Target, a chemotaxis response regulator protein-glutamate methylesterase from Chitinibacteraceae (possibly a single domain of it): MAVNLIEGRTARADDATPEGVVDVMLVEDSALIREALVDACAASGKVAFSAFAATAREAVDILRDRTFPLIIIDLELMEGTGFDVLTFLAQPEQEGRRPVRMVLTNHAFALYEKRARMLGVEYFFDKSLHFDEAVSTLEKEAARLAALGRTTH

Starting design, a 63-residue minibinder: SEEELEELEEEIEEEFDAFEEAMEETKGEPEAEEVKDYYMDILDKLFDAYDDKVEQELAEEAQ

Modelled complex:
């Protein structure tokens, strides 16, 4: 019935991210885009999409409780905007626990990119023009984070 | 109109330039956080106006 992100097993054996695999949070309201990203990253084995949110409120609620080495954020969401999530992450209270922030969006206007970078975004991609580049960058960053031992924070 | 979008874009660019200059001038000083908050508020309001105008232009083109 419910999507079971927690299978009721102990965290010791079955819930542990395999060594070298980086947890990624995805803030995206399109099931097709979520499936495309999961499929695109499956072969490398570098990335586990361990949290999903379709609204800014859901994303912020998750981020209050958990940390991630990397987050992918769409600017257009079911409710709220990706800028709301970026603004939350930019708060001083988040210092020391911020993910690497990647925006992947159909609304890749130049001024939106400048706004996102003002809020601390490291990567900004157009969904339609740069999807493959975004996937390549995600896997490169995941490898870097794994090498630093930052796989689940 | 496109003219209104261009005017808003110019205002936003001017405020980004002022923001960058102010952050460089206050780098490492106690008031840097207050300066950042000041410009973030201005830019948020300008982006609200810009977002509204972009939506208006897209709706007009879709007719």
């Amino acid at each position: 019935m419910a999507v079971n992100l927690i299978e009721g097993r102990t965290a010791r054996a079955d819930d542990a991210t395999p060594e070298g695999v980086v947890d990624v949070m995805l803030v995206e309201d399109s099931a097709l885009i979520r499936e495309a990203l999961v499929d695109a990253c499956a072969a490398s084995g570098k990335v586990a999409f361990s949290a999903f949110a379709a609204t800014a409120r859901e994303a912020v609620d998750i981020l209050r409780d958990r940390t991630f080495p990397l987050i992918i954020i769409d600017l257009e969401l079911m409710e709220g905007t990706g800028f709301d999530v970026l603004t939350f992450l930019a708060q001083p209270e988040q210092e020391g626990r911020r993910p690497v922030r990647m925006v992947l969006t159909n609304h890749a206007f130049a001024l939106y990119e400048k706004r996102a970078r003002m809020l601390g975004v490291e990567y900004f991609f157009d969904k339609s023009l740069h999807f493959d580049e975004a996937v390549s960058t995600l896997e490169k960053e995941a490898a870097r984070l794994a090498a630093l031992g930052r796989t689940t924070h | 109109s496109e003219e209104e979008l261009e005017e808003l874009e110019e205002e936003i660019e001017e405020e980004f330039d002022a923001f960058e200059e102010a952050m460089e001038e206050t780098k490492g000083e106690p008031e840097a956080e207050e300066v950042k908050d000041y410009y973030m508020d201005i830019l948020d309001k300008l982006f609200d106006a810009y977002d509204d105008k972009v939506e208006q232009e897209l709706a007009e083109e879709a007719q």

The site is a helical patch of the target, where Leu111, Tyr112 and Met118 offer hydrophobic surface beside the positively charged Lys114 and Arg115. From the binder's first helix, Glu9, Ile12 and Glu13 rest against Leu111, Phe16 lies across Lys114 and Met118, and Phe19 meets Met118. From its second helix, Met40 and Leu43 also meet Met118, while Phe47 and Tyr50 cover Leu111 and Tyr112. The binder's Asp44 and Asp51 form salt bridges with Arg115.

Every structure and binding outcome described here is a computational prediction, and none is a measurement. All mutations are in the binder, and each round is built on and compared with the best design so far.

## Round 1: Tyr39→Phe

Tyr39→Phe is predicted to be tolerated, with no gain, and is not kept. Neither ring at this second-helix position makes lasting contact with the target, so the hydroxyl appears to matter little.

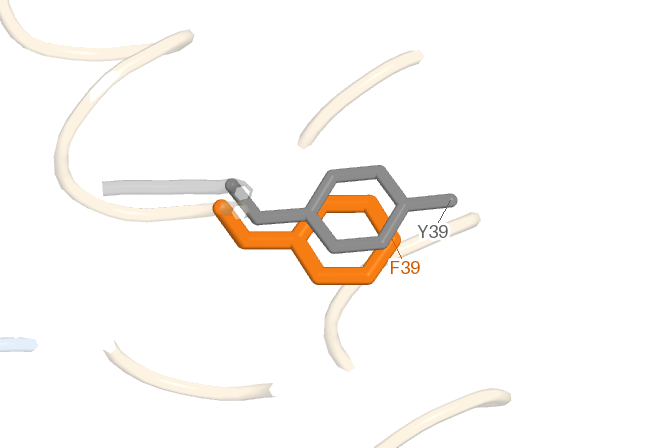
Tyr39→Phe, with the old side chain gray and the new one orange; target residues, blue in close-ups, are too distant to appear here. Only one of the repeated predictions is pictured each time, with dashes for its possible hydrogen bonds; the discussion ignores those that don't recur across predictions.

## Round 2: Glu13→Leu, Phe19→Tyr, Asp51→Ala

Together, Glu13→Leu, Phe19→Tyr and Asp51→Ala leave predicted binding about the same, so the starting design stays. Leu13 lies against the target's Leu111 and Lys114, and Tyr19 keeps the contact with Met118. Ala51 gives up a hydrogen bond to the target's Tyr112 and a salt bridge to Arg115. Either those bonds contribute little or the other mutations offset their loss.

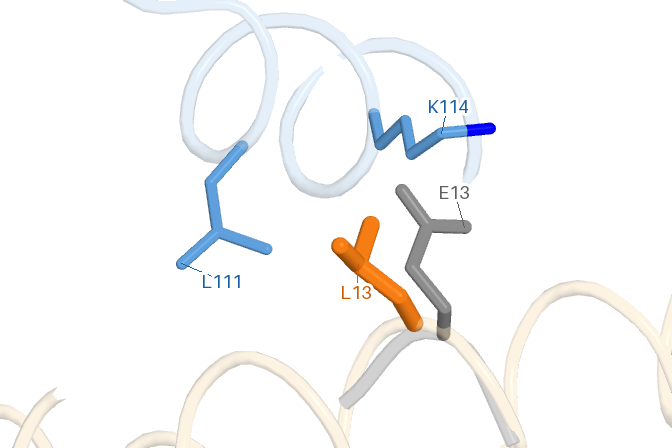
Glu13→Leu beside the target's Leu111 and Lys114.

## Round 3: Glu20→Arg, Asp44→Ser

The predicted effect of Glu20→Arg with Asp44→Ser is negative, and both are dropped. The variant cannot be placed reliably on the target, so only the old contacts offer clues. Serine cannot replace Asp44's salt bridge to the target's Arg115, and arginine brings positive charge to where Glu20 grazes Lys114. Either change could be costly.

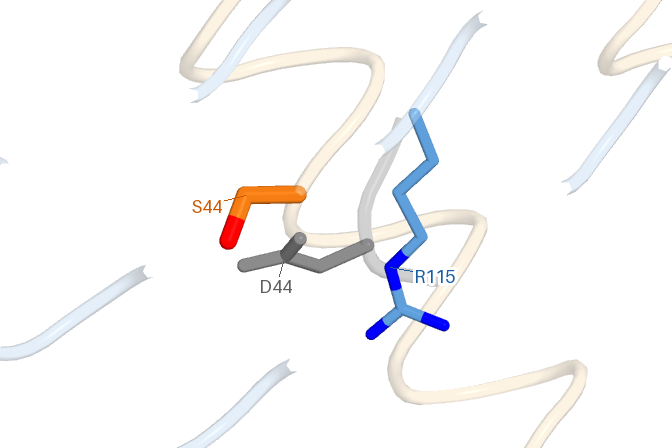
Asp44→Ser and the target's Arg115.

## Round 4: Leu43→Phe

Leu43→Phe is predicted to improve binding and is carried forward. Both side chains reach from the second helix to the target's Met118. The broader aromatic ring probably fits more fully against the methionine, whose polarizable sulfur often pairs well with aromatics.

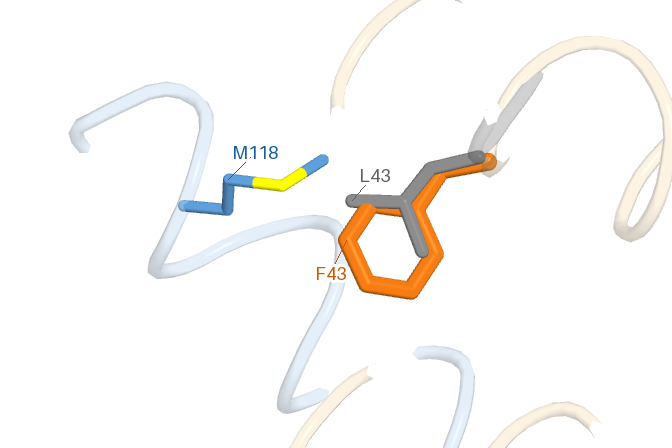
Leu43→Phe next to the target's Met118.

## Round 5: Glu13→Leu, Met40→Val, Asp48→Glu

With Glu13→Leu, Met40→Val and Asp48→Glu, predicted binding is weaker, and the set is discarded. In the best design so far, Glu13 touches the target's Leu111 and now forms a salt bridge with Lys114, Met40 meets Met118, and Asp48 has no stable partner. Losing that bridge or shortening residue 40 might be responsible, but the variant's placement is uncertain.

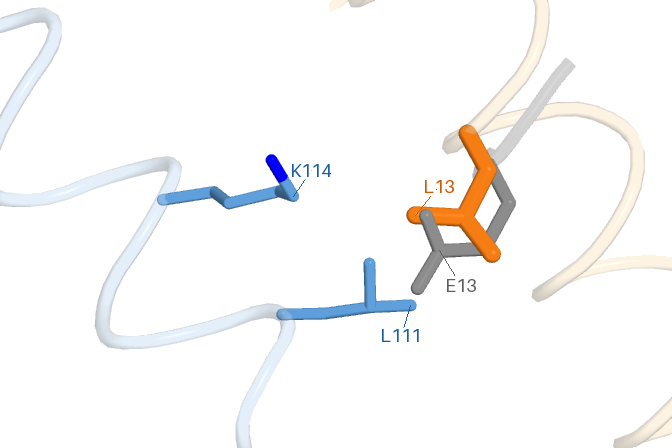
Glu13→Leu with Leu111 and Lys114 of the target.

## Round 6: Glu13→Lys, Phe16→Tyr, Phe19→Tyr

Glu13→Lys, Phe16→Tyr and Phe19→Tyr are predicted to be highly damaging together and are not kept. No dependable complex emerges. Lys13 would put like charge beside the target's Lys114, and Tyr16 adds a hydroxyl to a ring nestled among Lys114, Arg115 and Met118. These seem likelier causes than Tyr19, which is part of the tolerated set in round 2.

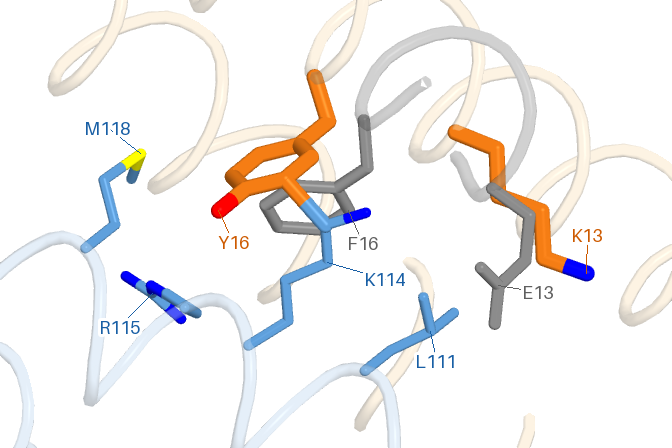
Phe16→Tyr and Glu13→Lys near the target's Leu111, Lys114, Arg115 and Met118.

## Round 7: Glu9→Leu, Glu13→Trp

A design with Glu9→Leu and Glu13→Trp is less likely to bind, by the model, and is set aside. Both glutamates lie against the target's Leu111, yet hydrophobic replacements leave the binding mode unresolved. Tryptophan may be too bulky, and it cannot form a salt bridge with the target's Lys114.

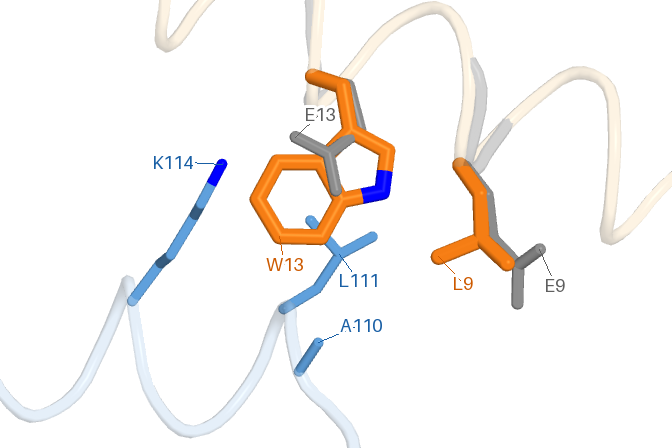
Glu13→Trp and Glu9→Leu, overlaid on the earlier design's pose, with the target's Ala110, Leu111 and Lys114.

## Round 8: Met40→Ser, Phe47→Thr, Tyr50→Phe

Predicted binding is much weaker after Met40→Ser, Phe47→Thr and Tyr50→Phe, so none is retained. Phe47 spans the target's Leu111, Tyr112 and Arg115, and Met40 covers Met118. Small polar replacements plausibly strip packing from both ends of the patch. The new contacts are uncertain, and the share due to Phe50 is unknown.

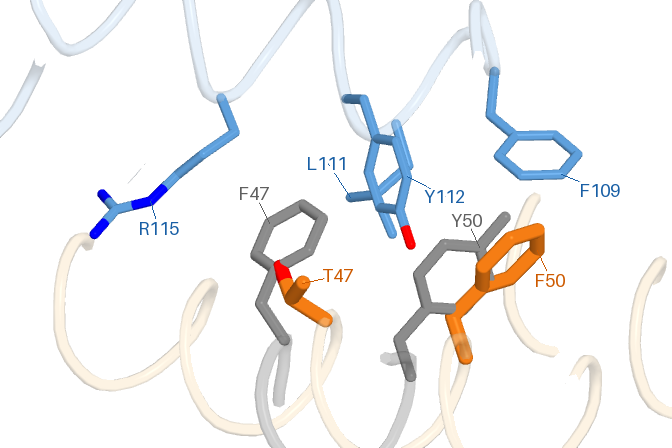
Phe47→Thr and Tyr50→Phe with the target's Phe109, Leu111, Tyr112 and Arg115.

## Round 9: Glu9→Lys, Phe43→Tyr, Tyr50→Phe

The combination of Glu9→Lys, Phe43→Tyr and Tyr50→Phe is predicted to impair binding severely and is dropped. With no reliable placement, the cause remains a guess. Tyr43 may bury a hydroxyl against the target's Met118, Lys9 reverses a charge beside Leu111, and Phe50 removes a hydroxyl from a ring that touches Leu111 and Tyr112.

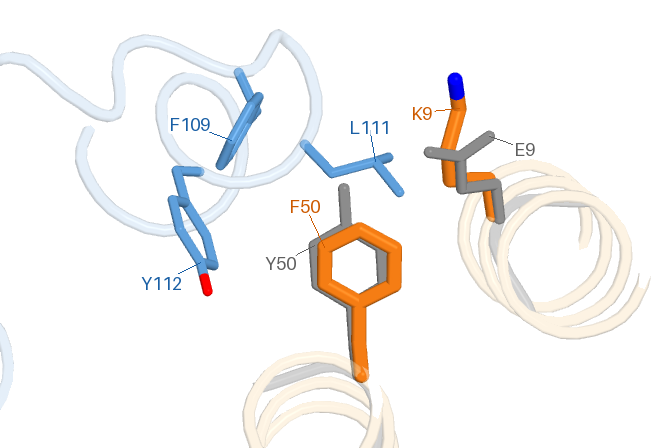
Tyr50→Phe and Glu9→Lys, superimposed on the earlier design's pose, with the target's Phe109, Leu111 and Tyr112.

## Round 10: Leu58→Met

The predicted effect of Leu58→Met is neutral, and leucine stays. The position lies toward the end of the second helix, where neither side chain consistently reaches the target.

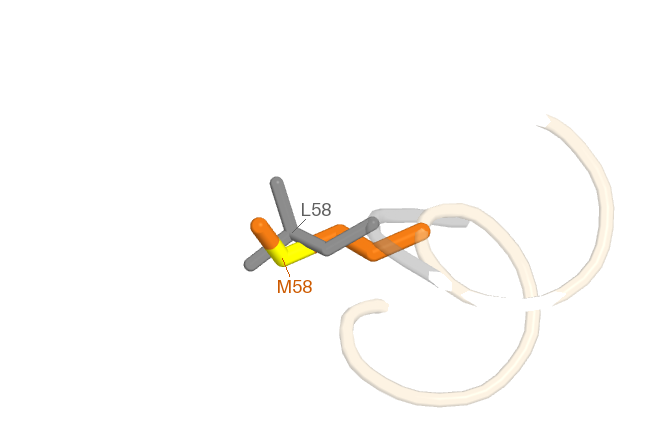
Leu58→Met, with the old binder overlaid on the new pose and no target residue near enough to draw.

## Round 11: Glu13→Gly

Glu13→Gly is predicted to be damaging and is not adopted. Glycine loses both the packing against the target's Leu111 and the salt bridge to Lys114. Leucine is accepted here within the set in round 2, so the cost may reflect lost side-chain bulk and glycine's poor helix propensity as well as charge.

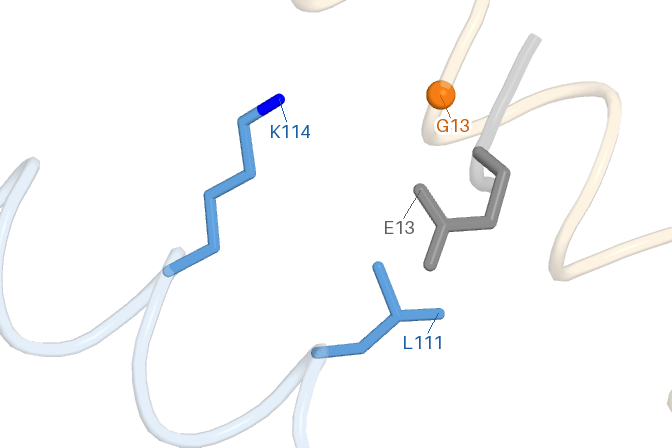
Glu13→Gly opposite the target's Leu111 and Lys114.

## Round 12: Phe16→Leu, Met40→Ala, Asp51→Glu

Phe16→Leu, Met40→Ala and Asp51→Glu make the design far less likely to bind, by the model, and are discarded. The variant has no well-defined position on the target. Smaller residues at 16 and 40 would both cover less of the target's Met118, while the longer Glu51 might disturb the hydrogen bond to Tyr112.

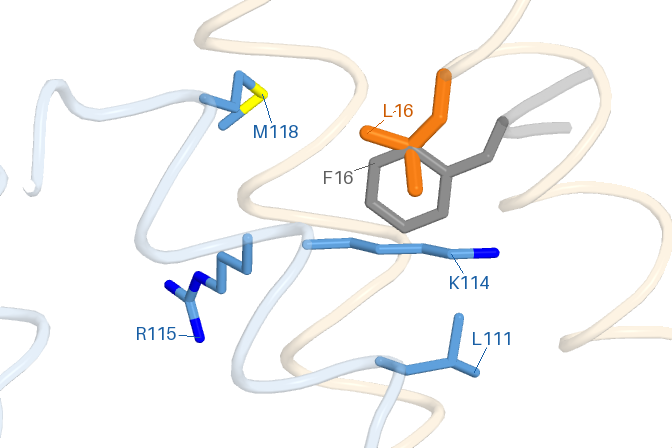
Phe16→Leu among the target's Leu111, Lys114, Arg115 and Met118.

## Round 13: Phe19→Tyr, Asp37→Leu

With Phe19→Tyr and Asp37→Leu, predicted binding is much stronger, and both join Phe43 in the best design so far. Residue 19 still meets the target's Met118. Asp37 has no steady partner, whereas Leu37 rests on the target's Pro92. The binder's Glu33 also reaches Pro92, and its Met40 gains contacts with Thr87 and Ala90.

The interface thus spreads onto a second stretch of the target. A nonpolar leucine suiting the proline ring is an appealing explanation, although neither mutation is tested alone.

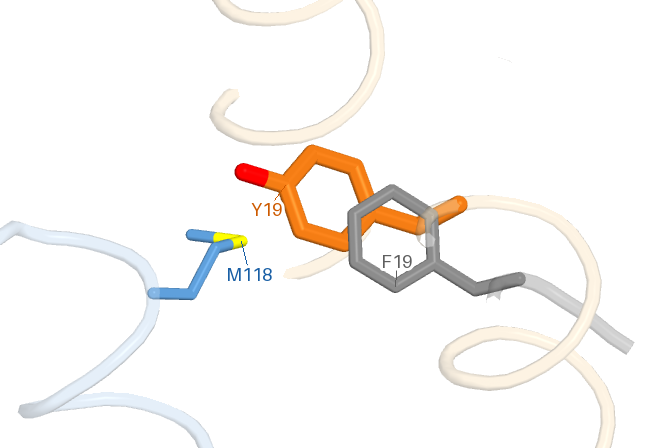
Phe19→Tyr beside the target's Met118.

## Round 14: Glu13→Ile, Asp51→Asn

Glu13→Ile and Asp51→Asn are predicted to be tolerated but bring no advantage, so they are not kept. Ile13 only brushes the target's Leu111, and Asn51 preserves the hydrogen bond to Tyr112. The binder's Glu20 picks up a salt bridge to the target's Lys114, which may compensate for the looser packing.

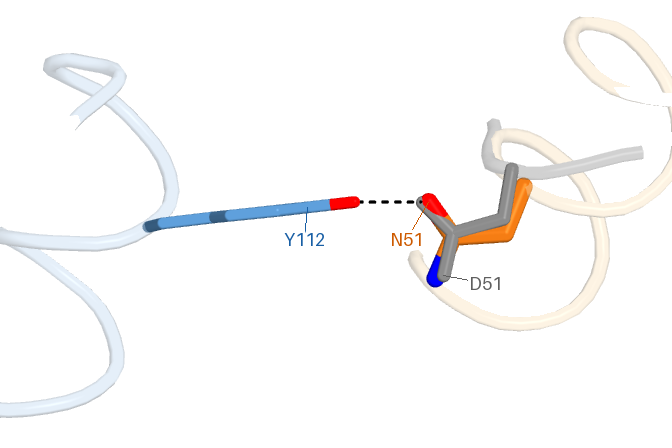
Asp51→Asn and the target's Tyr112.

## Round 15: Tyr50→His, Asp51→Ala

The pair Tyr50→His and Asp51→Ala is predicted to be advantageous and is carried forward. By now Tyr50 only skims the target's Leu111 and Tyr112. His50 skims Tyr112 alone, and Ala51 loses the hydrogen bond to it. These contacts do not explain the gain, but they suggest that the bond is dispensable.

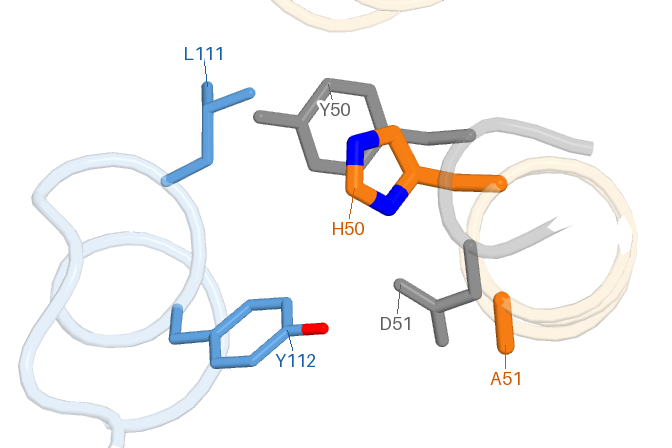
Tyr50→His and Asp51→Ala near the target's Leu111 and Tyr112.

## Round 16: Glu33→Gln, Lys36→Phe, Met40→Val

For Glu33→Gln, Lys36→Phe and Met40→Val, the predicted effect is positive, and all three are kept. Gln33 stays on the target's Pro92 while removing a negative charge near its Glu95. Phe36 trades lysine's hydrogen bond to the backbone of Met118 for packing against the target's Ala90 and Met118. Val40 holds on to Met118 and Leu119 but no longer reaches Thr87 or Ala90.

Reduced repulsion and the new ring may outweigh the shorter reach of valine, though their contributions cannot be separated.

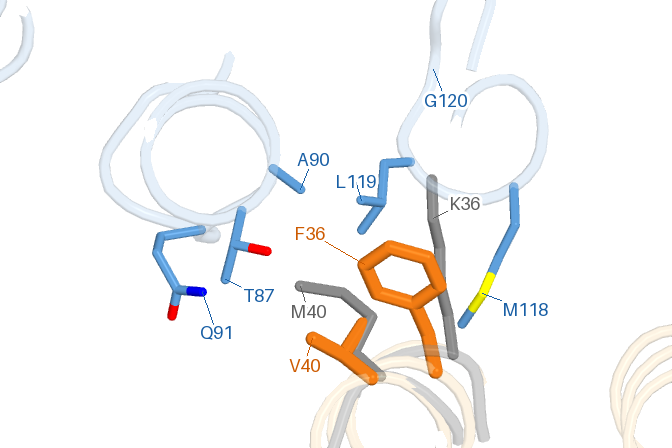
Met40→Val and Lys36→Phe with the target's Thr87, Ala90, Gln91, Met118, Leu119 and Gly120.

## Round 17: Tyr19→Ile

Tyr19→Ile is predicted to impair binding greatly, so tyrosine stays. Its ring lies against the target's Met118, and without it the binder can no longer be placed with confidence. Both phenylalanine and tyrosine make this contact, suggesting that the shorter, branched isoleucine lacks the reach or flat face needed.

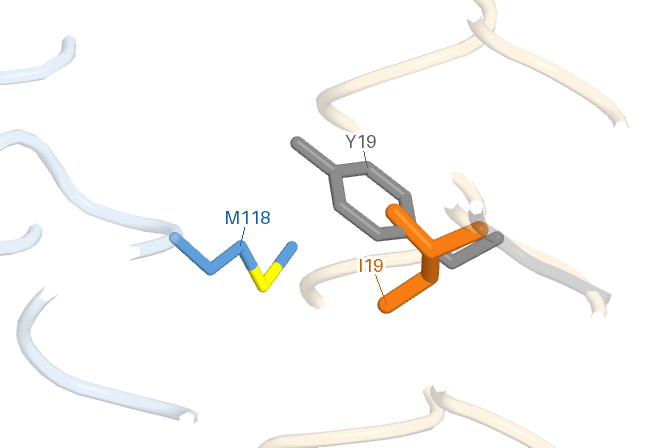
Tyr19→Ile, overlaid on the earlier design's pose, with the target's Met118.

## Round 18: Tyr39→Phe

In this newer background, Tyr39→Phe leaves predicted binding essentially unchanged and is not adopted. Either ring makes only glancing contact with the target's Met118, consistent with a position on the rim of the interface.

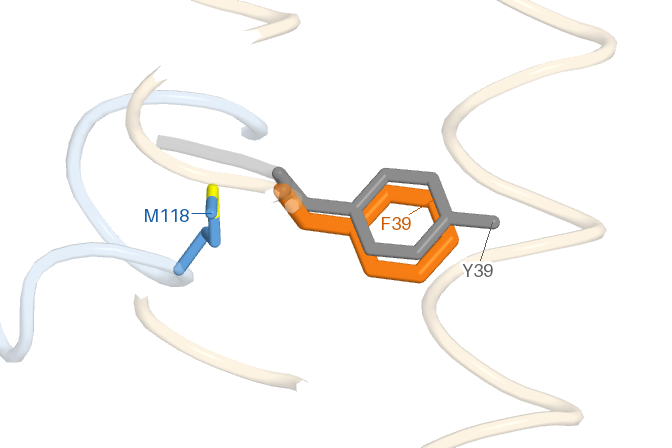
Tyr39→Phe near the target's Met118.

## Round 19: Phe16→Pro

Phe16→Pro has a strongly negative predicted effect and is rejected. No reliable complex results. Proline removes the ring that spans the target's Lys114, Arg115 and Met118 and, lacking a backbone amide hydrogen, probably also distorts the binder's first helix.

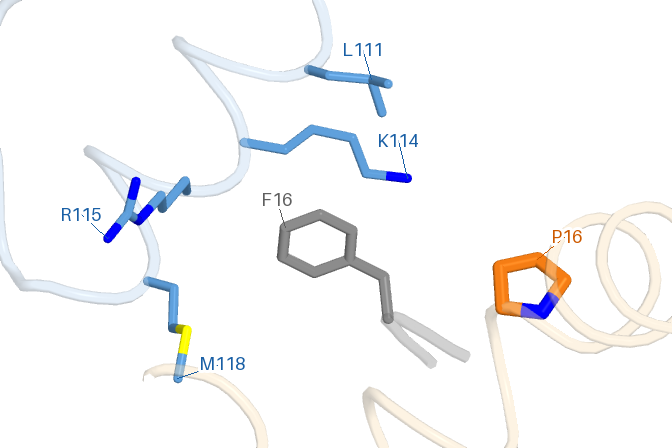
Phe16→Pro, superimposed on the earlier design's pose, with the target's Leu111, Lys114, Arg115 and Met118.

## What the target wants

The best design overall comes from round 16: SEEELEELEEEIEEEFDAYEEAMEETKGEPEAQEVFLYYVDIFDKLFDAHADKVEQELAEEAQ

It carries Phe19→Tyr, Glu33→Gln, Lys36→Phe, Asp37→Leu, Met40→Val, Leu43→Phe, Tyr50→His and Asp51→Ala. Its predicted binding is much stronger than that of the starting design, and its interface is modelled with confidence.

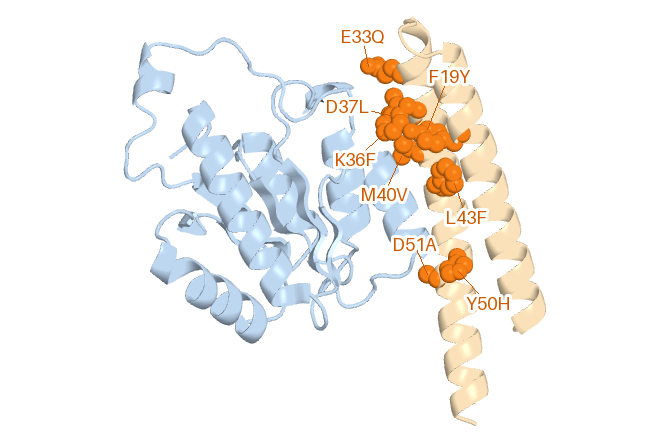
The whole final complex, with the target pale blue, the binder pale orange and the side chains that differ from the start as orange spheres.

The predictions favor a largely aromatic enclosure around the target's Met118, built from the binder's Phe16, Tyr19, Phe36, Val40 and Phe43. Single mutations support rings at 19 and 43 most directly. They also favor designs that extend toward the target's Ala90 and Pro92, with hydrophobic residues at binder positions 36 and 37 and a neutral one at 33, although this evidence comes from combined mutations.

Across the rest of the site, the favored binder keeps Phe47 over the target's Leu111, Tyr112 and Arg115, and sets Glu9, Ile12 and Glu13 against Leu111. Acidic side chains at binder positions 13 and 44 pair with the target's Lys114 and Arg115, though position 13 accepts leucine or isoleucine in some combinations. Binder positions 39 and 58 tolerate conservative changes, and position 51 needs no hydrogen bond.

The predictions argue against glycine at 13, proline at 16 and isoleucine at 19. Less directly, they also disfavor shrinking the binder's Phe16 or Phe47, adding hydroxyls to its rings at 16 or 43, removing the acid at 44, and placing positive charge near the target's Lys114.